# Reshaping a nanobody against an Acetobacteraceae phage protein

The target was a phage protein from Acetobacteraceae, possibly a single domain of it.

Target sequence: MSNIPDSITLDDGRKLTLRELDPGDQLDLIEAAGSAMNSEAAGAWMGYAQMIASVTAIDDVPEQMPITKEEIKKLARKLGNAGVLAVQRTLYPEKQKEPGVADGSLSEEAATAKN

Starting nanobody, numbered sequentially like the target: DVQLVESGGGLVQPGGSLRLSCAASGDISSFINVGWYRQAPGKQRELVATIFSQGLIIYADSVKGRFTISRDNAKNTVYLQMNSLRPEDTAVYYCNAVSPGNSLFMPQYWGQGTLVTVSS

Predicted structure:
């Protein structure tokens, strides 16, 4: 996540401006979740909320940080499936496949880490 | 394709300690979060603790100060240290991982669960 671009352009032409959430933003999302944090959906809800709250502007029109469930849902609906998926792929890019040689068969470095 | 295997459950007296382990078959750093949920008889499954890839940790109020979640990315394992156990902590404990996936939905993966019994 250290290399999040300042913005992305969706296939539908929209431009999304992105930011990294700080600890204060994370606490705001936890408070917004309310009773969802007591349920088995807590992790999924927070993951979704974090992706949605990472968007600070759509086509250079600012979006306020959503701090309530209703505000998070409203922004999610505005982004739509395409918007949320684009943010998801940006924050969690697919990892490159490891070479077969590095697939644990060459753990020579583990000999120094055996301490 | 993700498998989660819990271990470390058992029978313990009140005030005792247990350490749960959740070993993942994949790269644990690639999940959005990995954590522990529990289900007591007749109750809904509830969050106990979860740790996010960026390091944020969330605890349920009922376990704060008694339980500690941690992870070892090299071993692809998440731990739950449970201290000062109470009969109310009796439940089946489940490991859960939330993946970003490659579609709109974020898949959740669940382990089979490990029973913790705190008997008075």
């Amino acid at each position: 996540m250290s290399n999040i671009p300042d913005s992305i352009t969706l296939d539908d032409g929209r431009k999304l401006t992105l930011r990294e959430l700080d600890p204060g933003d994370q606490l705001d999302l936890i408070e917004a979740a309310g009773s969802a944090m007591n349920s088995e959906a807590a992790g999924a809800w927070m993951g979704y909320a974090q992706m949605i709250a990472s968007v600070t502007a759509i086509d250079d029109v600012p979006e306020q940080m959503p701090i309530t469930k209703e505000e998070i849902k409203k922004l999610a609906r505005k982004l739509g499936n395409a918007g949320v998926l684009a943010v998801q792929r940006t924050l969690y890019p697919e990892k490159q496949k490891e070479p077969g040689v590095a697939d644990g068969s060459l753990s020579e470095e583990a000999a120094t880490a055996k301490n | 394709d993700v498998q989660l295997v819990e271990s470390g459950g058992g029978l313990v007296q009140p005030g005792g300690s247990l350490r749960l382990s959740c070993a993942a078959s994949g790269d644990i750093s690639s999940f959005i979060n990995v954590g522990w949920y529990r289900q007591a008889p007749g109750k809904q499954r509830e969050l106990v603790a979860t740790i996010f890839s960026q390091g944020l940790i969330i605890y349920a109020d009922s376990v704060k100060g008694r339980f500690t979640i941690s992870r070892d990315n090299a071993k692809n394992t998440v731990y739950l240290q449970m201290n000062s156990l109470r009969p109310e902590d009796t439940a089946v404990y489940y490991c859960n991982a939330v993946s970003p996936g490659n579609s709109l939905f974020m898949p959740q993966y669940w382990g089979q669960g490990t029973l913790v019994t705190v008997s008075s």

Every structure and binding outcome described here came from computational prediction, and none was measured.

## CDR2 and CDR3 on the target's helices

The first round made the change M106T in CDR3, and the variant scored about level with the starting design. Methionine had rested against target A44, Y48 and M51, whereas the shorter, more polar threonine only grazed A44, M51 and Q88. Binder P100 also lost its backbone hydrogen bond to target Q88. The contacts did not explain why these losses cost so little. The starting sequence remained the working design.

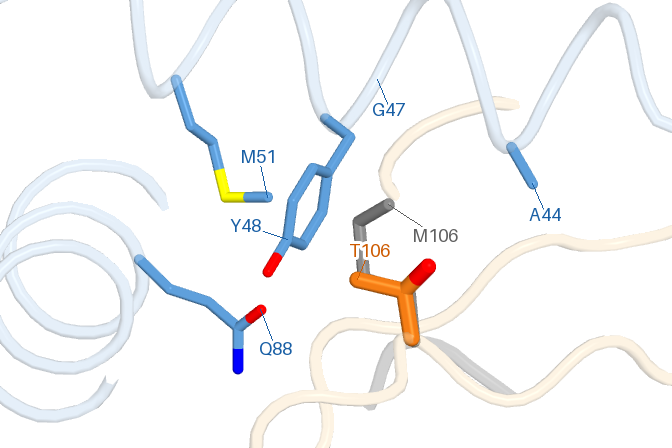
M106T beside target A44, Y48, M51 and Q88, with the old side chain in gray, the new one in orange and target residues in blue. Dashes in these pictures mark polar contacts in a single prediction; the text follows the consensus of the predictions, so the two can differ.

Round 2 paired F52T in CDR2 with Q108R in CDR3, which together were expected to reduce affinity. The F52 ring had covered target M46 and Q50, and binder Q108 had lain against target A44. The variant could not be placed reliably, so its contacts were unknown. Either losing the aromatic surface or adding a long, charged side chain could have been responsible, and neither change was kept.

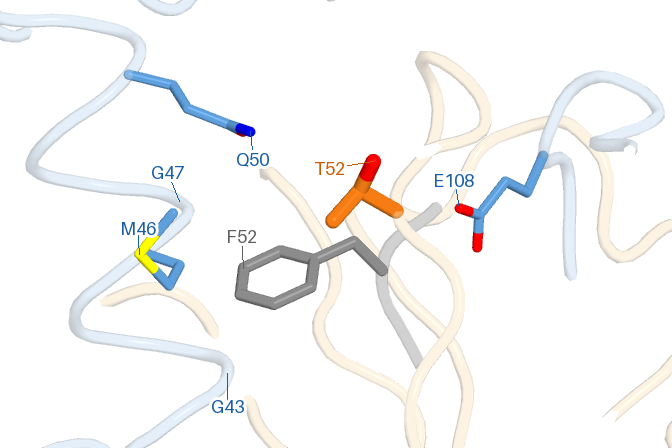
F52T near target G43, M46, G47 and Q50.

I58Y, in CDR2, left the score essentially unchanged in round 3. Isoleucine had met a hydrophobic patch of target I30, M37 and M46, and tyrosine kept only I30 and M37. The nanobody shifted, letting its Y37 and Q108 form hydrogen bonds to the backbone of target E40. Gains and losses may have cancelled, and I58 stayed.

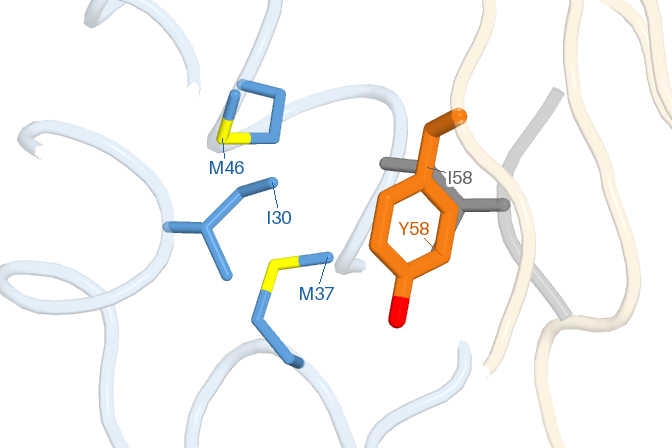
I58Y with target I30, M37 and M46.

## The surfaces around target Y92 and M51

Round 4 combined I32V in CDR1 with P100R, S103T and L104E in CDR3, and scored on a par with the working design. V32 still leaned on target Y92. R100 lay along target Q88, Y92 and E94, with a hydrogen bond to the Y92 backbone and a salt bridge to E94.

However, T103 lost serine's backbone hydrogen bond to target Q88, E104 gave up leucine's contacts with target N81 and V84, and binder M106 left target A44. The new charge pair may simply have offset a looser fit along the loop. The set was not adopted.

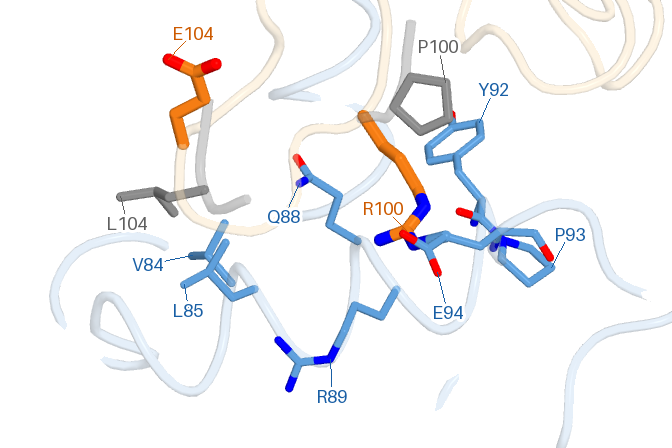
P100R and L104E with target V84, Q88, Y92 and E94.

In round 5, Q54N in CDR2 and M106L in CDR3 gave a variant that was superior by the score. Q54 had only brushed target Y92, while N54 reached target M1. L106 kept methionine's target partners, A44, Y48 and M51. The binder also repositioned, bringing its L56 against target P23 and its Y37 into a hydrogen bond with the target's E40 backbone. Leucine is less flexible than methionine and may have suited this largely nonpolar surface, but neither change was tested alone. Both entered the working design.

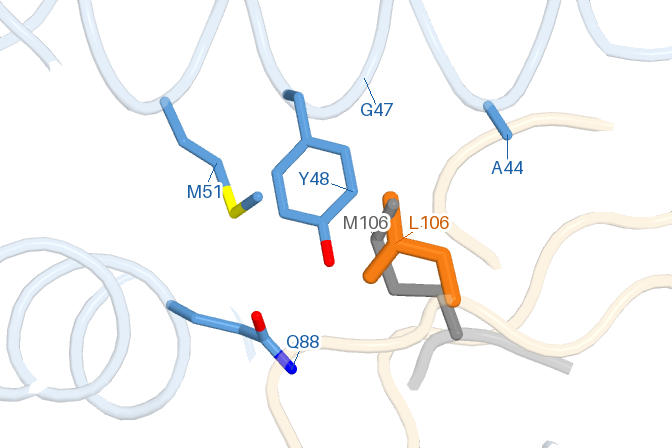
M106L beside target A44, Y48 and M51, with the old binder laid onto the new pose.

Round 6 introduced N33Q in CDR1, I58W in CDR2, and N102F and F105N in CDR3, and scored far below the working design. Beforehand, N33 had hydrogen-bonded to the backbone of target G43, and I58 had occupied its hydrophobic patch. N102 had skimmed target L85, R89 and E94, and the F105 backbone had bonded to target Y48. No dependable arrangement emerged for the variant. Bulkier side chains at 33, 58 and 102 might have disturbed the fit, but no single cause could be identified, and the set was dropped.

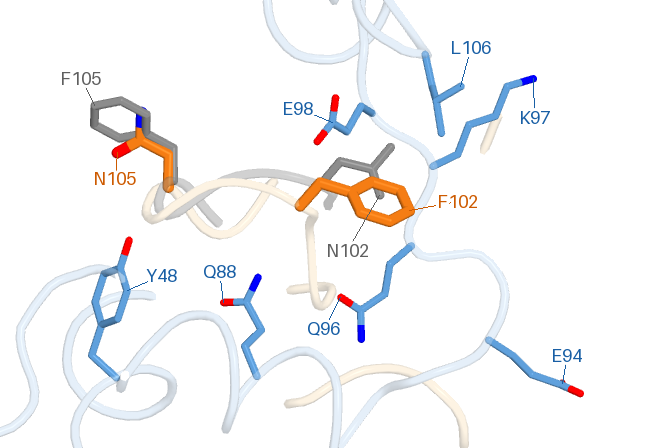
N102F and F105N near target Y48, Q88 and E94.

Tried alone in round 7, I32V was expected to leave affinity about the same. Valine met target Y92 as isoleucine had, and binder Q108 gained contact with target A44. Both side chains are branched and nonpolar, and isoleucine's extra carbon apparently added little here. The working design kept I32.

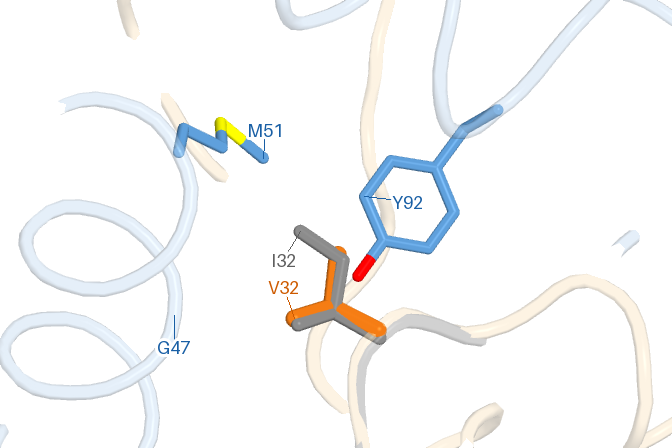
I32V with target G47, M51 and Y92.

L106S followed in round 8 and was inferior by the score. Serine abandoned leucine's contacts with target A44, Y48 and M51 and scarcely reached Q88. Although binder P100 settled against Q88, binder V98 and L104 lost target G43 and L85, respectively. A small polar residue probably covered this surface less well than leucine, which was retained. Size alone seemed an incomplete explanation, since threonine had earlier matched methionine.

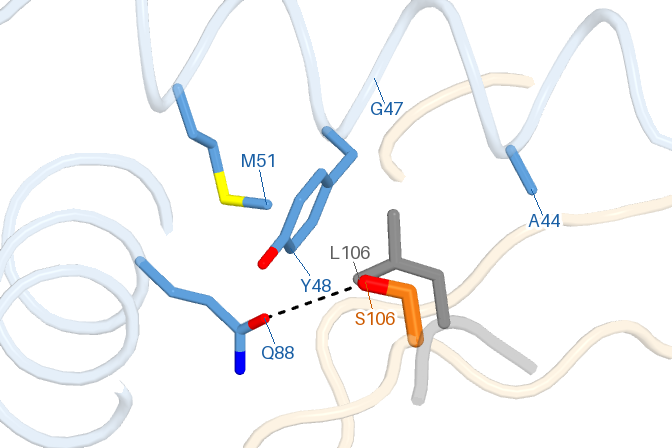
L106S beside target A44, Y48, M51 and Q88.

## The CDR3 loop beside target Q88

Round 9 tested G101D, which scored below the working design and was discarded. Glycine and aspartate both made only marginal contact with target Q88. The binder moved, however, losing the Y37 bond to target E40 and the L56 contact with target P23, while its L106 and Q108 picked up target G47 and A44. Glycine permits backbone shapes that other residues resist, so the cost may have arisen through the shape of the loop.

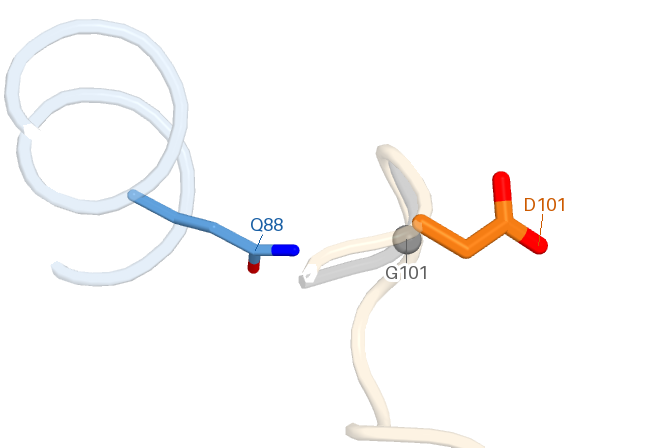
G101D near target Q88, with the old binder laid onto the new pose.

The change in round 10, L104P, was expected to enhance affinity. Proline kept leucine's contacts with target N81 and V84, but lost L85 and a backbone hydrogen bond to Y48. Nearby, binder P100 and L106 closed onto target Q88, and L106 exchanged target A44 for G47. The Y37 bond to target E40 and the L56 contact with target P23 disappeared again, suggesting that neither was essential. Proline restricts the backbone and may have held CDR3 in a shape suited to the Q88 helix. P104 was carried forward.

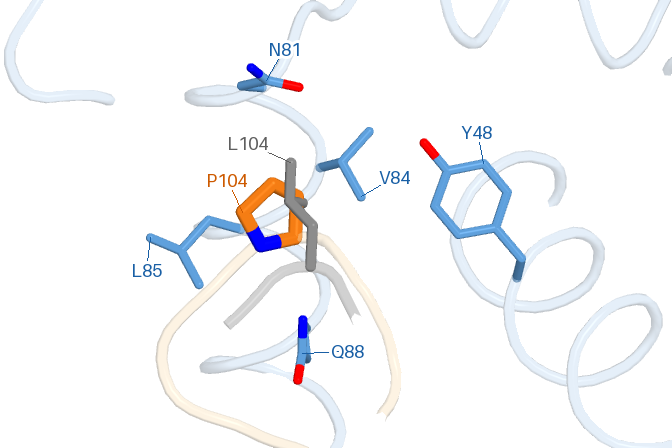
L104P with target Y48, N81, V84, L85 and Q88.

With P100Y, round 11 scored much the same as the working design. Tyrosine sat against target Q88 and Y92 just as proline had. The position evidently had room for a larger ring, but that ring found no new partner, and P100 remained.

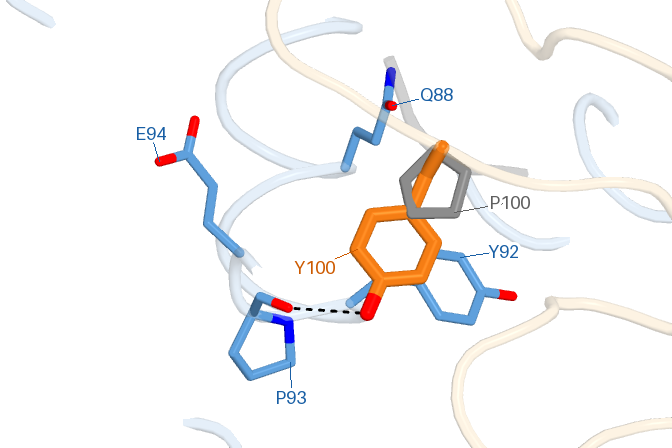
P100Y beside target Q88, Y92, P93 and E94.

## Around target G43 and the N81–Q88 helix

Round 12 made the single change N33K in CDR1, and the result was far inferior by the score. Asparagine had nestled against target G43 and hydrogen-bonded to its backbone. With lysine, the prediction gave no trustworthy placement. A target glycine leaves the main chain open to close approach, which plausibly suited a short, neutral amide much better than a long, charged side chain. N33 was kept.

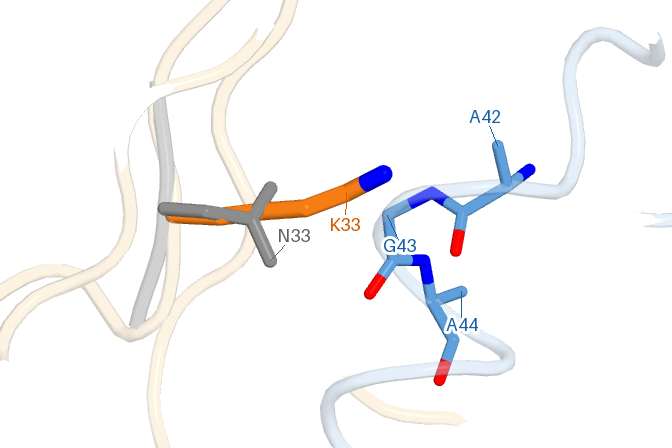
N33K near target A42, G43 and A44, with the variant laid onto the earlier design's pose.

In round 13, S103V in CDR3 was expected to reduce affinity. The backbone hydrogen bond from S103 to target Q88 vanished, leaving valine in faint contact with L85 and Q88. Binder L106 also lost Q88, and binder I58 lost target M37. A branched side chain may have displaced the backbone here. Threonine had lost the same bond in round 4, where other changes could have masked a cost. Serine stayed.

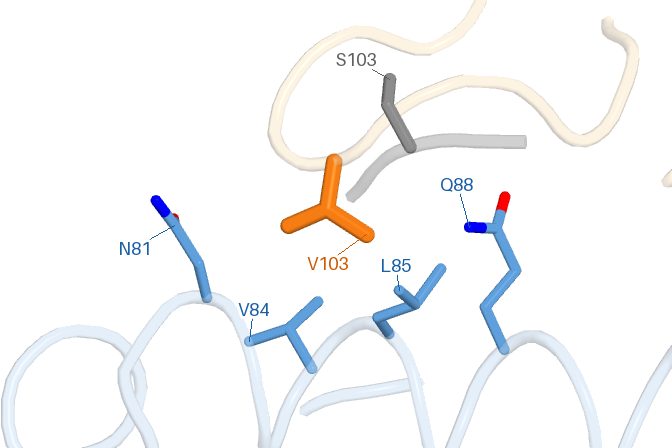
S103V with target N81, V84, L85 and Q88.

G101L, in round 14, scored far below the working design. By then the G101 backbone was hydrogen-bonded to target Q88, whereas leucine merely brushed Q88 and Q96. Binder P104 came off target V84, and L106 came off target Q88. New contacts from binder S30 to target K95 and from the P100 backbone to target Q96 did not compensate. With both a charged and a nonpolar replacement faring poorly, the loop seemed to need glycine's small size or flexibility, and G101 was retained.

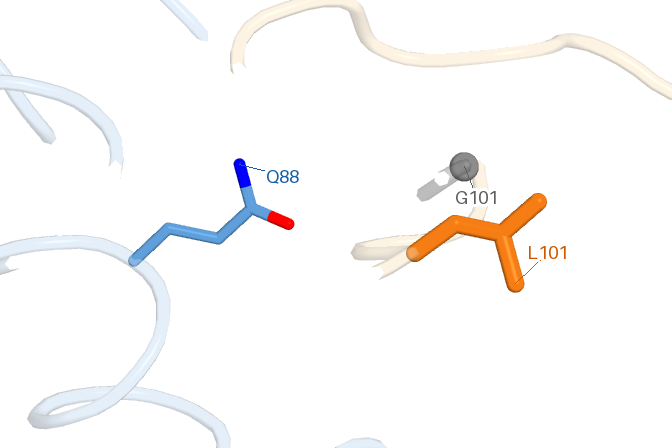
G101L beside target Q88.

Round 15 brought P104H and Q108V together in CDR3, with no appreciable difference in the score. Histidine preserved proline's contacts with target N81 and V84 and added a hydrogen bond to N81. Valine, shorter than glutamine, hardly reached target A44. The added bond may have balanced that loss or the loss of proline's rigidity, and neither change was taken up.

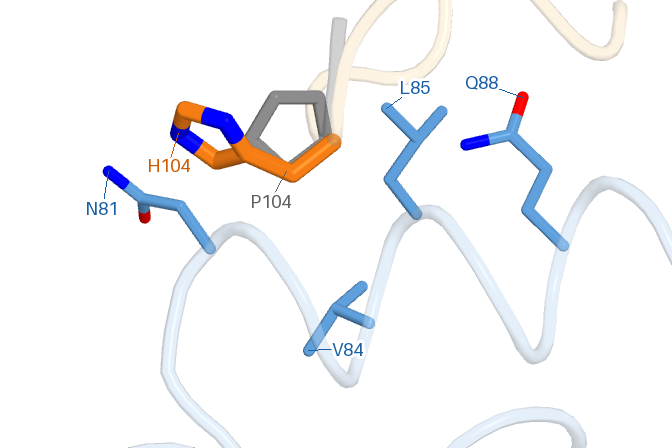
P104H with target N81, V84, L85 and Q88.

## CDR2 and its neighbouring loops

Round 16 joined S53L and N54H in CDR2 to S103L and P104K in CDR3, a combination that was inferior by the score. In a shifted pose, L53 pressed against target Y92, which serine had only grazed, and H54 met target M1, where asparagine had lately just skimmed Q26. Meanwhile, positions 103 and 104 lost their hold on target Q88, N81 and V84, and binder L106 left Q88 too. The CDR3 losses probably outweighed the CDR2 gains, and the working design stood.

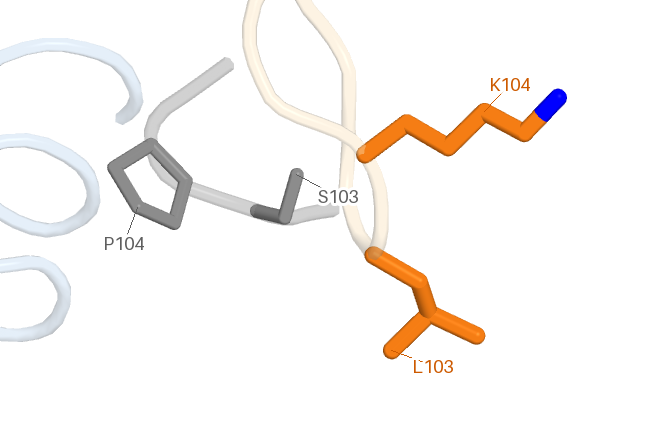
P104K and S103L, with the old binder laid onto the new pose and no target residue close enough to be drawn.

S53R was the only change in round 17, and it scored above the working design. Arginine turned serine's glancing contact with target Y92 into steady packing. No salt bridge appeared, so the benefit seemed to come from a side chain long enough to lie against the tyrosine, perhaps helped by the attraction between a positive charge and an aromatic ring. R53 joined the working design.

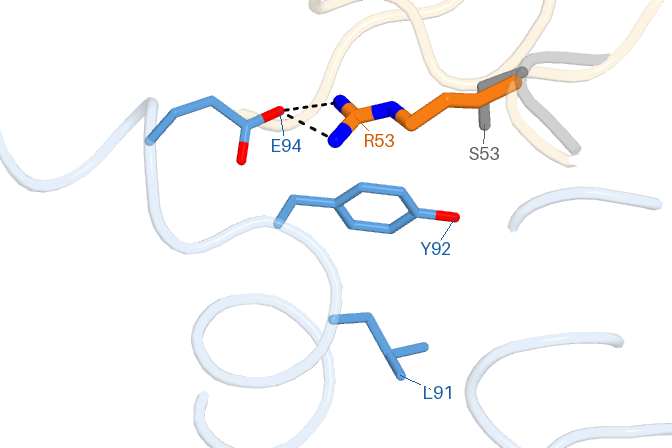
S53R near target L91, Y92 and E94.

Round 18 made F31L and I32V in CDR1, R53K in CDR2 and N102S in CDR3, which together were expected to enhance affinity. L31 lightly touched target Y92, whereas phenylalanine had had no lasting partner. V32 and K53 maintained their predecessors' packing against Y92, and S102, like asparagine, only skirted target L85. Such similar contacts did not explain the gain. I32V had been neutral alone in an earlier design, and the other changes were never isolated. The whole set was adopted.

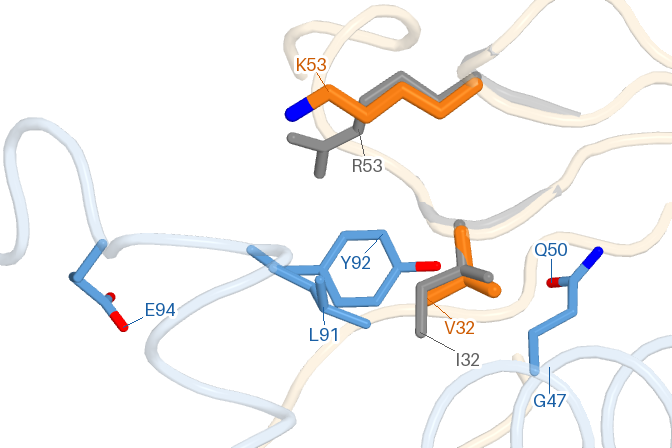
I32V and R53K with target Q50, L91, Y92 and E94.

In round 19, D27E and N33I in CDR1 accompanied F52L and I58L in CDR2, and the variant was far inferior by the score. Position 27 traded a faint contact with target K95 for one with K97. I33 lay against target G43 and M46 but lacked asparagine's hydrogen bond. L52 kept target Q50 and lost M46, L58 kept target I30 and lost M37 and M46, and binder L47 left target A42. The missing bond and thinner hydrophobic cover were both plausible causes, and none of these changes was kept.

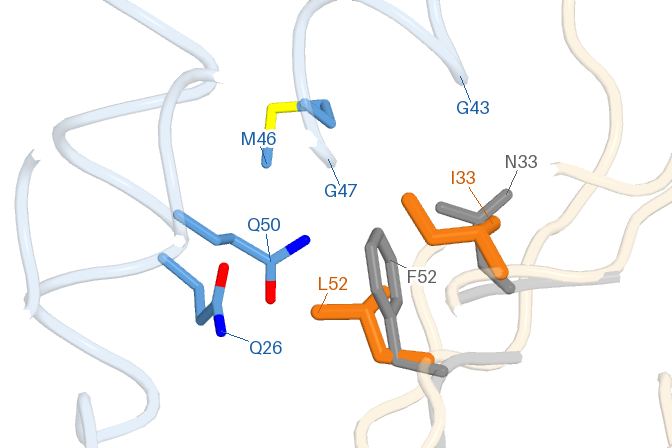
F52L and N33I near target G43, M46 and Q50, with the old binder laid onto the new pose.

## The whole interface

The best design was the one from round 18, which scored far above the start and had a confidently predicted interface. It differed from the starting nanobody by F31L, I32V, S53K, Q54N, N102S, L104P and M106L.

Final sequence: DVQLVESGGGLVQPGGSLRLSCAASGDISSLVNVGWYRQAPGKQRELVATIFKNGLIIYADSVKGRFTISRDNAKNTVYLQMNSLRPEDTAVYYCNAVSPGSSPFLPQYWGQGTLVTVSS

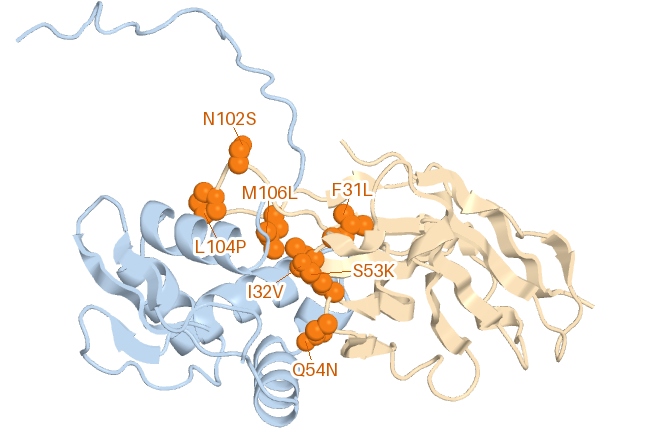
The whole final complex, with the target in pale blue, the binder in pale orange and the side chains that differ from the start as orange spheres.

The predictions favored a close polar fit at target G43, whose backbone bonded to binder N33 and Y37. Framework residues supported this region, with Y37, R45 and W110 around target E40, R45 supplying a salt bridge, and L47 against target A42. Over target I30, M37, M46 and Q50, the favored designs kept an aromatic F52 and a hydrophobic residue at 58, where tyrosine did about as well as isoleucine.

In CDR3, the predictions favored a loop that presented its backbone to target Q88, with glycine at 101, serine at 103 and proline at 104, followed by leucine at 106 against target G47 and M51. Beside target Y92, they favored a long, positively charged side chain at 53, while tolerating isoleucine or valine at 32 and proline or tyrosine at 100.

The single changes to avoid, by these predictions, were lysine at 33, aspartate or leucine at 101, valine at 103 and serine at 106. Every combination that replaced N33 or F52 also scored below its working design, although the part played by each change remained unresolved.